User: The target is the PH domain of Xenopus laevis Rhotekin-2.

Target sequence: DEAMMGFLNQQEMVGGLRSYTKFYCVLKGGNLLCYYTPEEINAKVEPALTVPINKETRIRAVGKDSKSRASSFSVINVVSGEAVTKVFSADCKEELQKWMEAFWQHFY

Starting nanobody, numbered sequentially: QLQLVESGGGLVQAGGSLRLSCTASGSFYEAGWFRQGPGKEREFVAYISDSGDITYYADSVKGRFTISRDNAKNTLYLQMNSLKSEDTAVYYCAALFSSSPGGPVWGKGTRVTVSS

Here is the predicted structure of the unmutated complex.
Amino acid sequence: DEAMMGFLNQQEMVGGLRSYTKFYCVLKGGNLLCYYTPEEINAKVEPALTVPINKETRIRAVGKDSKSRASSFSVINVVSGEAVTKVFSADCKEELQKWMEAFWQHFY
Amino acid sequence: QLQLVESGGGLVQAGGSLRLSCTASGSFYEAGWFRQGPGKEREFVAYISDSGDITYYADSVKGRFTISRDNAKNTLYLQMNSLKSEDTAVYYCAALFSSSPGGPVWGKGTRVTVSS
Repeated sequence: DEAMMGFLNQQEMVGGLRSYTKFYCVLKGGNLLCYYTPEEINAKVEPALTVPINKETRIRAVGKDSKSRASSFSVINVVSGEAVTKVFSADCKEELQKWMEAFWQHFY
Repeated sequence: QLQLVESGGGLVQAGGSLRLSCTASGSFYEAGWFRQGPGKEREFVAYISDSGDITYYADSVKGRFTISRDNAKNTLYLQMNSLKSEDTAVYYCAALFSSSPGGPVWGKGTRVTVSS
């Protein structure tokens, strides 16, 4: 029941431009809860981003030929029959491995 | 319809090697190996991307185990070297496949016993 937590950078396309937002993320209760700072958790601030993580969620490592940063993964959920994809990167390969382990261990 | 069948398990001396295979009834995307030791919860062992170019390993097996795949044969492999008694477990393969709305399909498992 111990949740994985740590910093992740979320990639978004805003007007055709790639944007990165750093979050402190917690994998808890079937969600990836993303906060601007770790202190927001103790302050009971609502997360800036909440991404469902359940048995229907597809977690995919992003390859080297991708436009994404190294050590990236995508989270793919199906909402109303359509895929919704969010892309995150960890600070290093070692951190990405911990996230991938947590996802596969806890939700599969 | 979809099936995963593991093979290659057995009894081996510590320090030895085994190669596990997992044959799917059709093509699959991301896949992994898990294991469950006596009296323990199932634990992640290794992950491989659909093309095979990205792999991840649990810290306990890193450097000793290698996951690989042969997409032409719809087969996933786990090469296990430098085996230790703590590697004793039932090993399961799991694979995601694009027509499925849910999580992975699981194999029935293959037993690996490492004796000292």

All structures and binding outcomes here are computer predictions, not measurements.

What does E30D/F97Q do to the binder?

Model: It ranks far better, and both substitutions are kept. Binder E30 forms salt bridges with target R58 and R60. The shorter D30 keeps only the R60 bridge, but adds packing on target W104 and a hydrogen bond to the A61 backbone. Binder F97 has no stable contact, whereas Q97 bonds through its backbone to target R58. Either substitution could account for the gain.

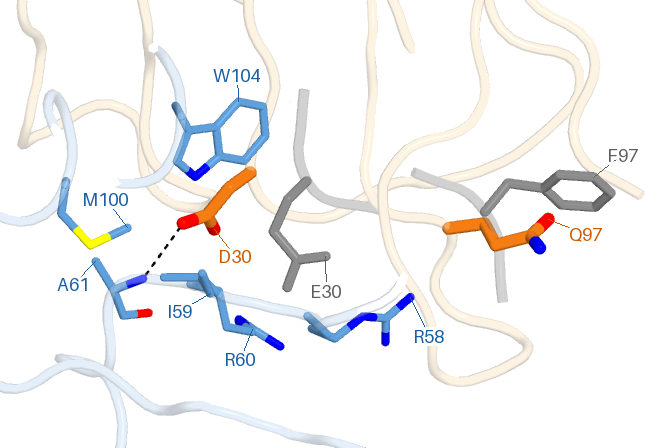
E30D/F97Q near target R58, R60, A61 and W104, with old side chains gray, new ones orange and target residues blue. Dashes in these pictures mark polar contacts in a single prediction; the text follows the consensus of the predictions, so the two can differ.

User: What about adding Y29L/G32K?

Model: This candidate comes out ahead in the prediction and becomes the best design so far. Binder L29 rests against target R60, as the tyrosine does. Where G32 only grazes target W104, K32 lies against both W104 and Y108. Filling that space may outweigh the loss of binder D30's contacts with target A61 and W104, though L29 could also contribute.

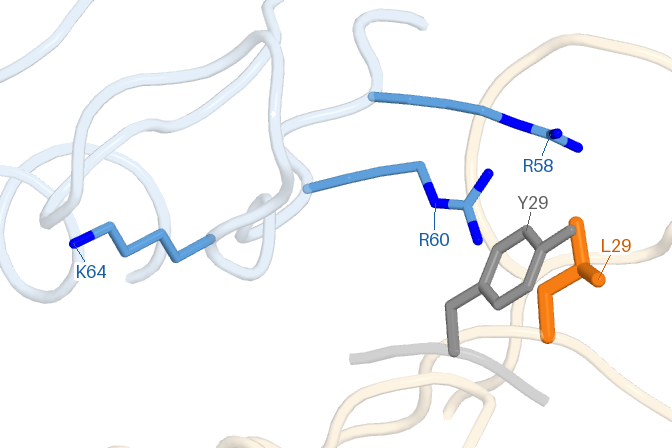
Y29L beside target R58, R60 and K64.

User: And G102D?

Model: The predicted effect is negative, so glycine stays. The backbone bond to target R58 survives, but neighboring binder G103 loses a hydrogen bond to target E56. Aspartate may restrict the loop or repel that glutamate.

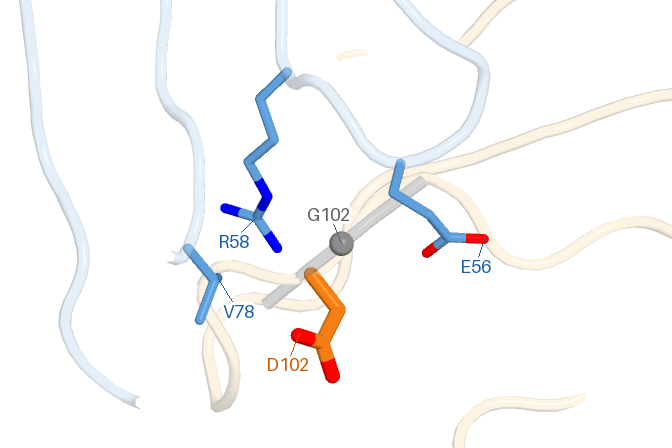
G102D with target E56, R58 and V78.

User: How does Y56L/L96I fare?

Model: It ranks about the same and is not adopted. Binder Y56 covers target L96, Q97, M100 and W104; leucine keeps Q97 and M100 and reaches K93. At binder position 96, isoleucine retains the packing against target R58 and R60. Both substitutions preserve a hydrophobic surface, which may be why the pair is tolerated.

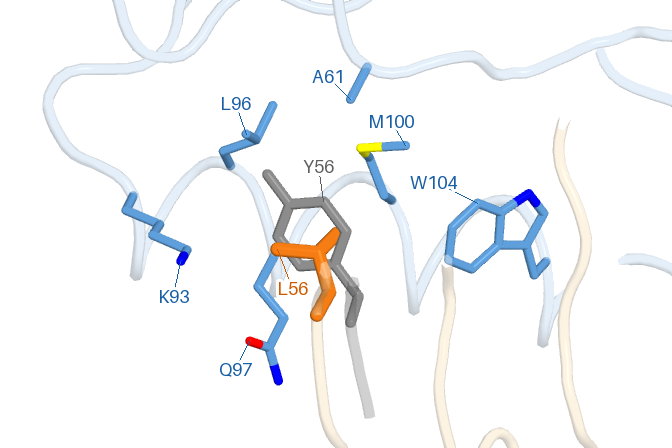
Y56L among target K93, L96, Q97, M100 and W104.

User: What happens with Y56V/G103Y?

Model: It comes out far behind in the prediction. The binder shifts, and V56 leaves target L96 and Q97, touching M100, E101 and W104. Binder G103's backbone bonds to target E56 disappear, and Y103 finds no lasting partner. Valine may fit the helix poorly, or the loop may need glycine's flexibility.

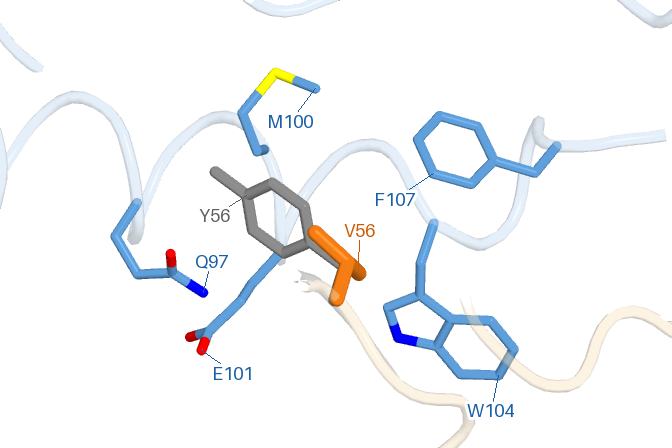
Y56V near target M100, E101 and W104, with the old binder laid onto the new pose.

User: And L29H alone?

Model: It ranks far worse. Histidine touches target R60 just as leucine does, while elsewhere binder Y56 loses target M100 and binder F34 and F44 gain packing. These small changes do not explain so large a drop.

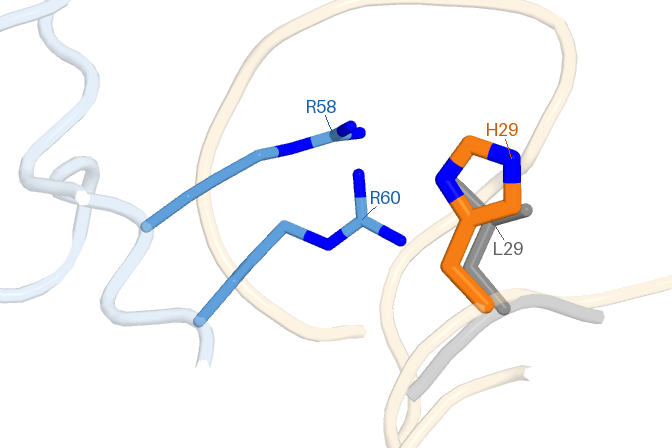
L29H beside target R58 and R60.

User: What does Y47S/L96K give?

Model: The predicted effect is strongly negative, and the binder cannot be placed reliably. In the best design so far, binder Y47 bonds to the target's A61 backbone and lies against A61 and W104, while binder L96 leans on target R58 and R60. Serine probably lacks the reach, and lysine would bring positive charge near two arginines.

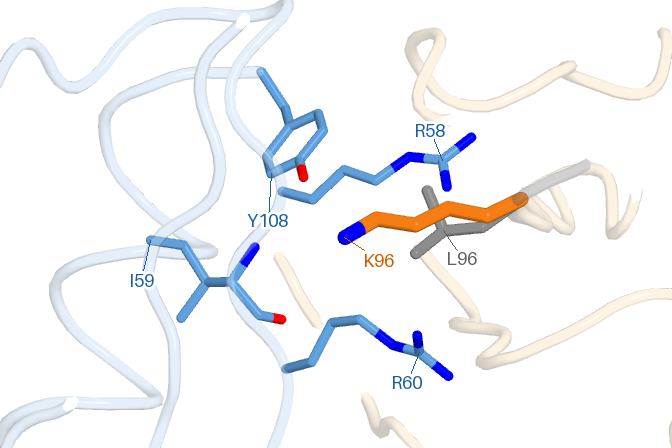
L96K near target R58 and R60, with the variant laid onto the earlier design's pose.

User: How about Y47G/L96V?

Model: This candidate ranks far worse. Glycine loses all of binder Y47's contacts, and the smaller V96 reaches target R58 but not R60. The binder moves, breaking the backbone bonds from its R42 and F44 to target Q105. Lost bulk at either position could be responsible.

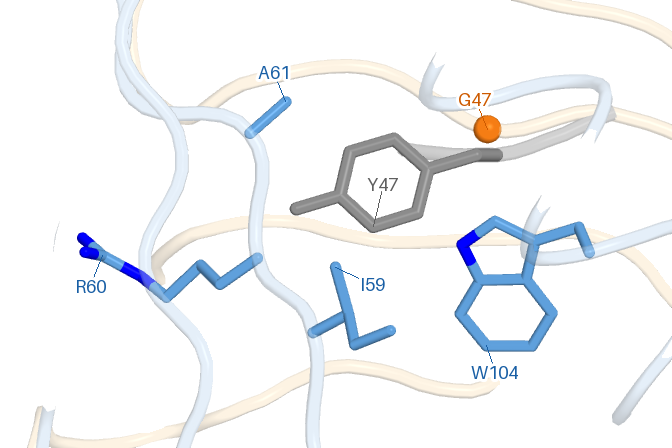
Y47G with target R60, A61 and W104.

User: What about K32G/G102P?

Model: It comes out behind in the prediction. Binder P102 keeps the backbone bond to target R58 and adds packing on E56 and R58, but binder G32 gives up lysine's packing on target W104 and Y108. That fits a benefit from a side chain at position 32, although proline may carry its own cost.

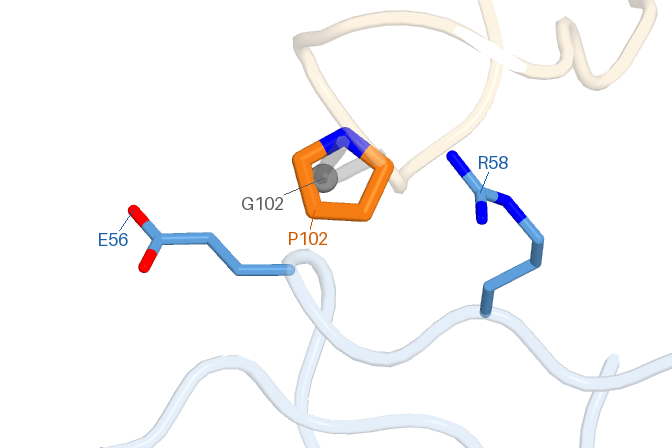
G102P beside target E56 and R58.

User: And Y56K/S100P?

Model: It ranks far worse, with no dependable arrangement from which to read new contacts. Lysine puts a charge where binder Y56 covers a largely hydrophobic patch. Proline may distort the loop where binder S100 bonds through its backbone to target R58.

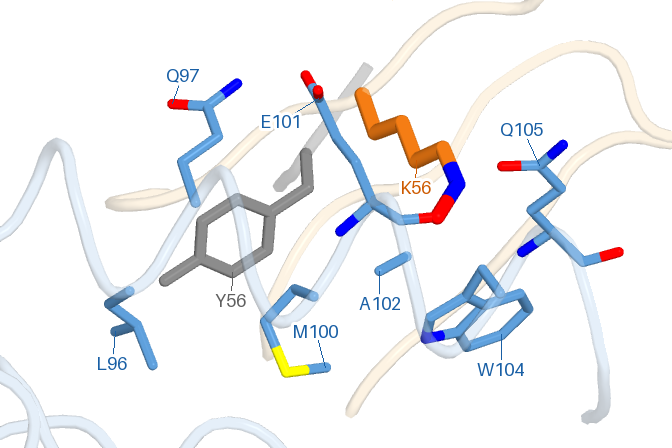
Y56K near target L96, Q97, M100 and W104.

User: What does Y56I do by itself?

Model: The predicted effect is large and negative. Isoleucine keeps target Q97 and M100 and gains E101, but loses target L96 and W104. The binder shifts, and its L29 leaves target R60. Since leucine is tolerated alongside L96I, the trouble may be branching close to the backbone, which isoleucine and valine share.

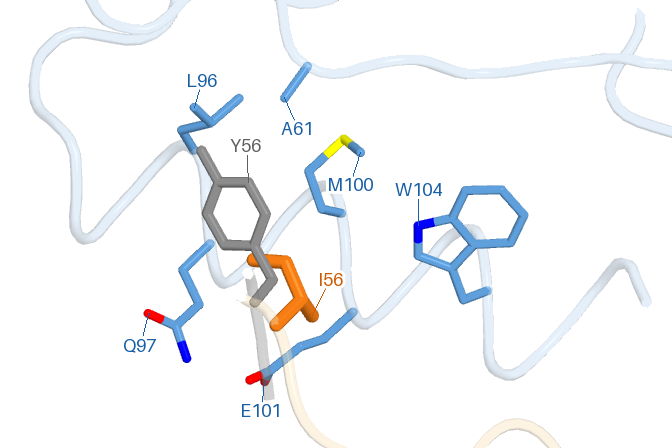
Y56I among target L96, Q97, M100, E101 and W104.

User: How does Y47F/S100I compare?

Model: It falls far behind in the prediction, and the binder's placement is uncertain. Phenylalanine keeps the ring but lacks the hydroxyl that bonds to target A61. That bond may matter, but isoleucine could equally upset the loop beside target R58.

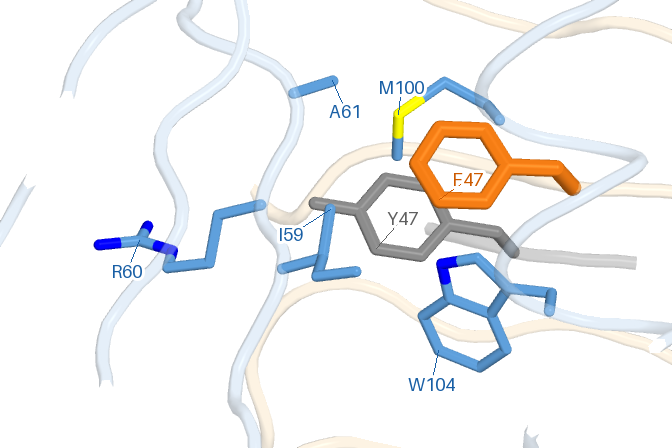
Y47F with target A61, M100 and W104.

User: And Y47H/G103Y?

Model: This candidate ranks far worse and yields no trustworthy pose. Histidine may be too short to reproduce tyrosine's bond to target A61, while a bulky residue at binder position 103 may disrupt backbone pairing with target E56. The two effects cannot be separated.

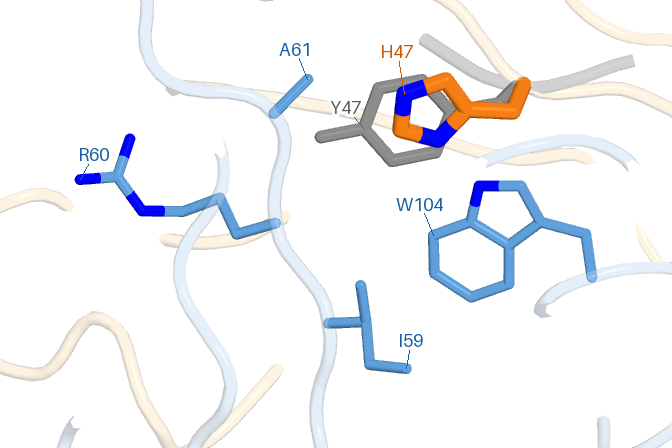
Y47H near target R60, A61 and W104.

User: What about K32H?

Model: The predicted effect is positive, making this the best design so far. Histidine keeps lysine's packing on target W104 and Y108 and adds a hydrogen bond to W104. Binder F34 also regains target W104, and binder D59 no longer sits near the like-charged target E101. A compact polar ring seems to suit this aromatic patch.

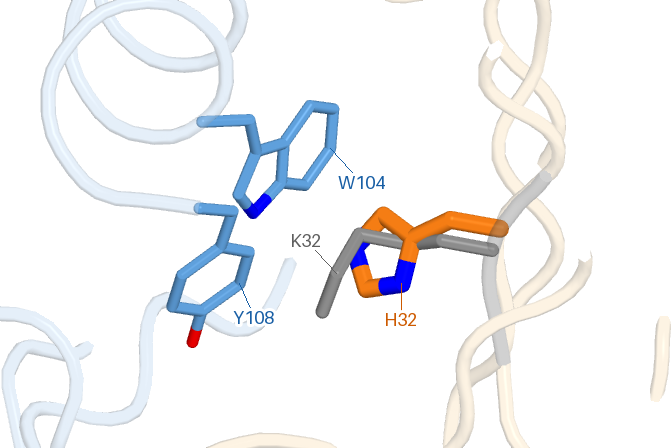
K32H beside target W104 and Y108.

User: What happens with L96W/S100Y?

Model: It ranks worse and is set aside. Binder W96 keeps target R58 but trades R60 for T57. Binder Y100 loses serine's backbone bond to target R58 and only brushes V78. Binder D30 also switches its salt bridge from target R60 to R58, suggesting that the added bulk rearranges this region.

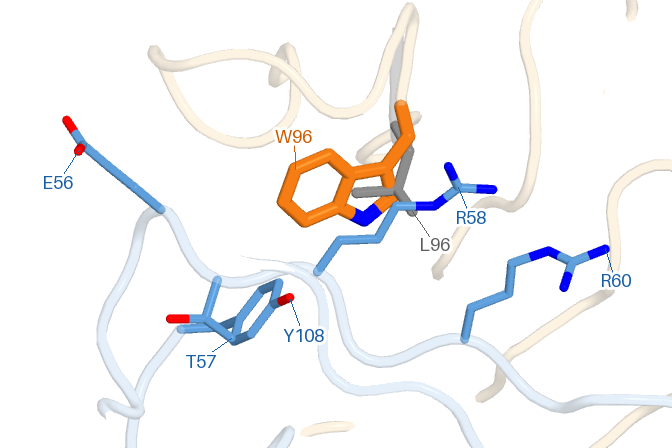
L96W with target T57, R58 and R60.

User: And Q97D?

Model: It comes out level in the prediction, so glutamine stays. Both residues bond to target R58 through the binder's backbone, which may explain why exchanging these side chains matters little.

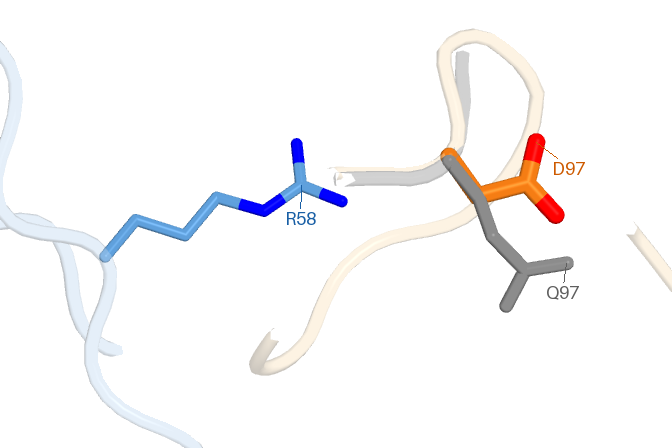
Q97D beside target R58.

User: Which design is best overall, and what does this target want from a binder?

Model: The best carries Y29L/E30D/G32H/F97Q. It ranks far better than the start, and its interface is predicted with confidence.

Its sequence: QLQLVESGGGLVQAGGSLRLSCTASGSFLDAHWFRQGPGKEREFVAYISDSGDITYYADSVKGRFTISRDNAKNTLYLQMNSLKSEDTAVYYCAALQSSSPGGPVWGKGTRVTVSS

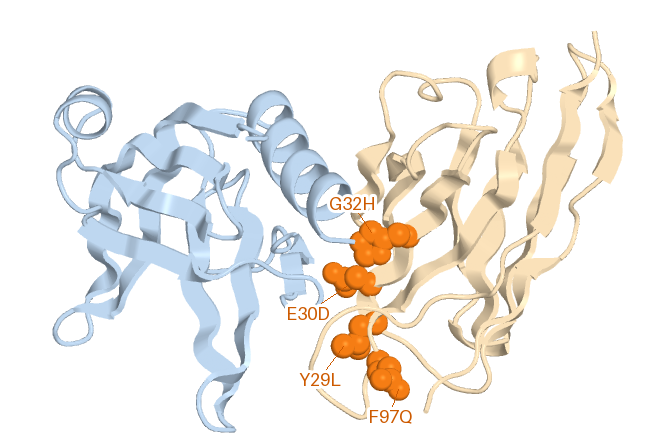
The whole final complex, with the target pale blue, the binder pale orange and side chains that differ from the start as orange spheres.

Around target R58 and R60, the predictions favor a short acid at binder position 30, with leucines at 29 and 96, although D30 and L29 each arrive with another substitution. Against target W104 and Y108, they favor histidine at binder position 32, which both packs and hydrogen-bonds, supported by binder F34 and F44.

They also favor keeping binder Y47, whose hydroxyl reaches the target's A61 backbone, and tyrosine or possibly leucine at binder position 56 against the helix bearing target M100. Small residues at binder positions 100, 102 and 103 appear to suit the backbone bonds to target R58 and E56.

The clearest substitutions to avoid are L29H, Y56I and, less severely, G102D, each unfavorable alone. Replacing binder Y47, S100 or G103, or putting lysine or tryptophan at binder position 96, also looks risky, though that evidence comes only from paired substitutions.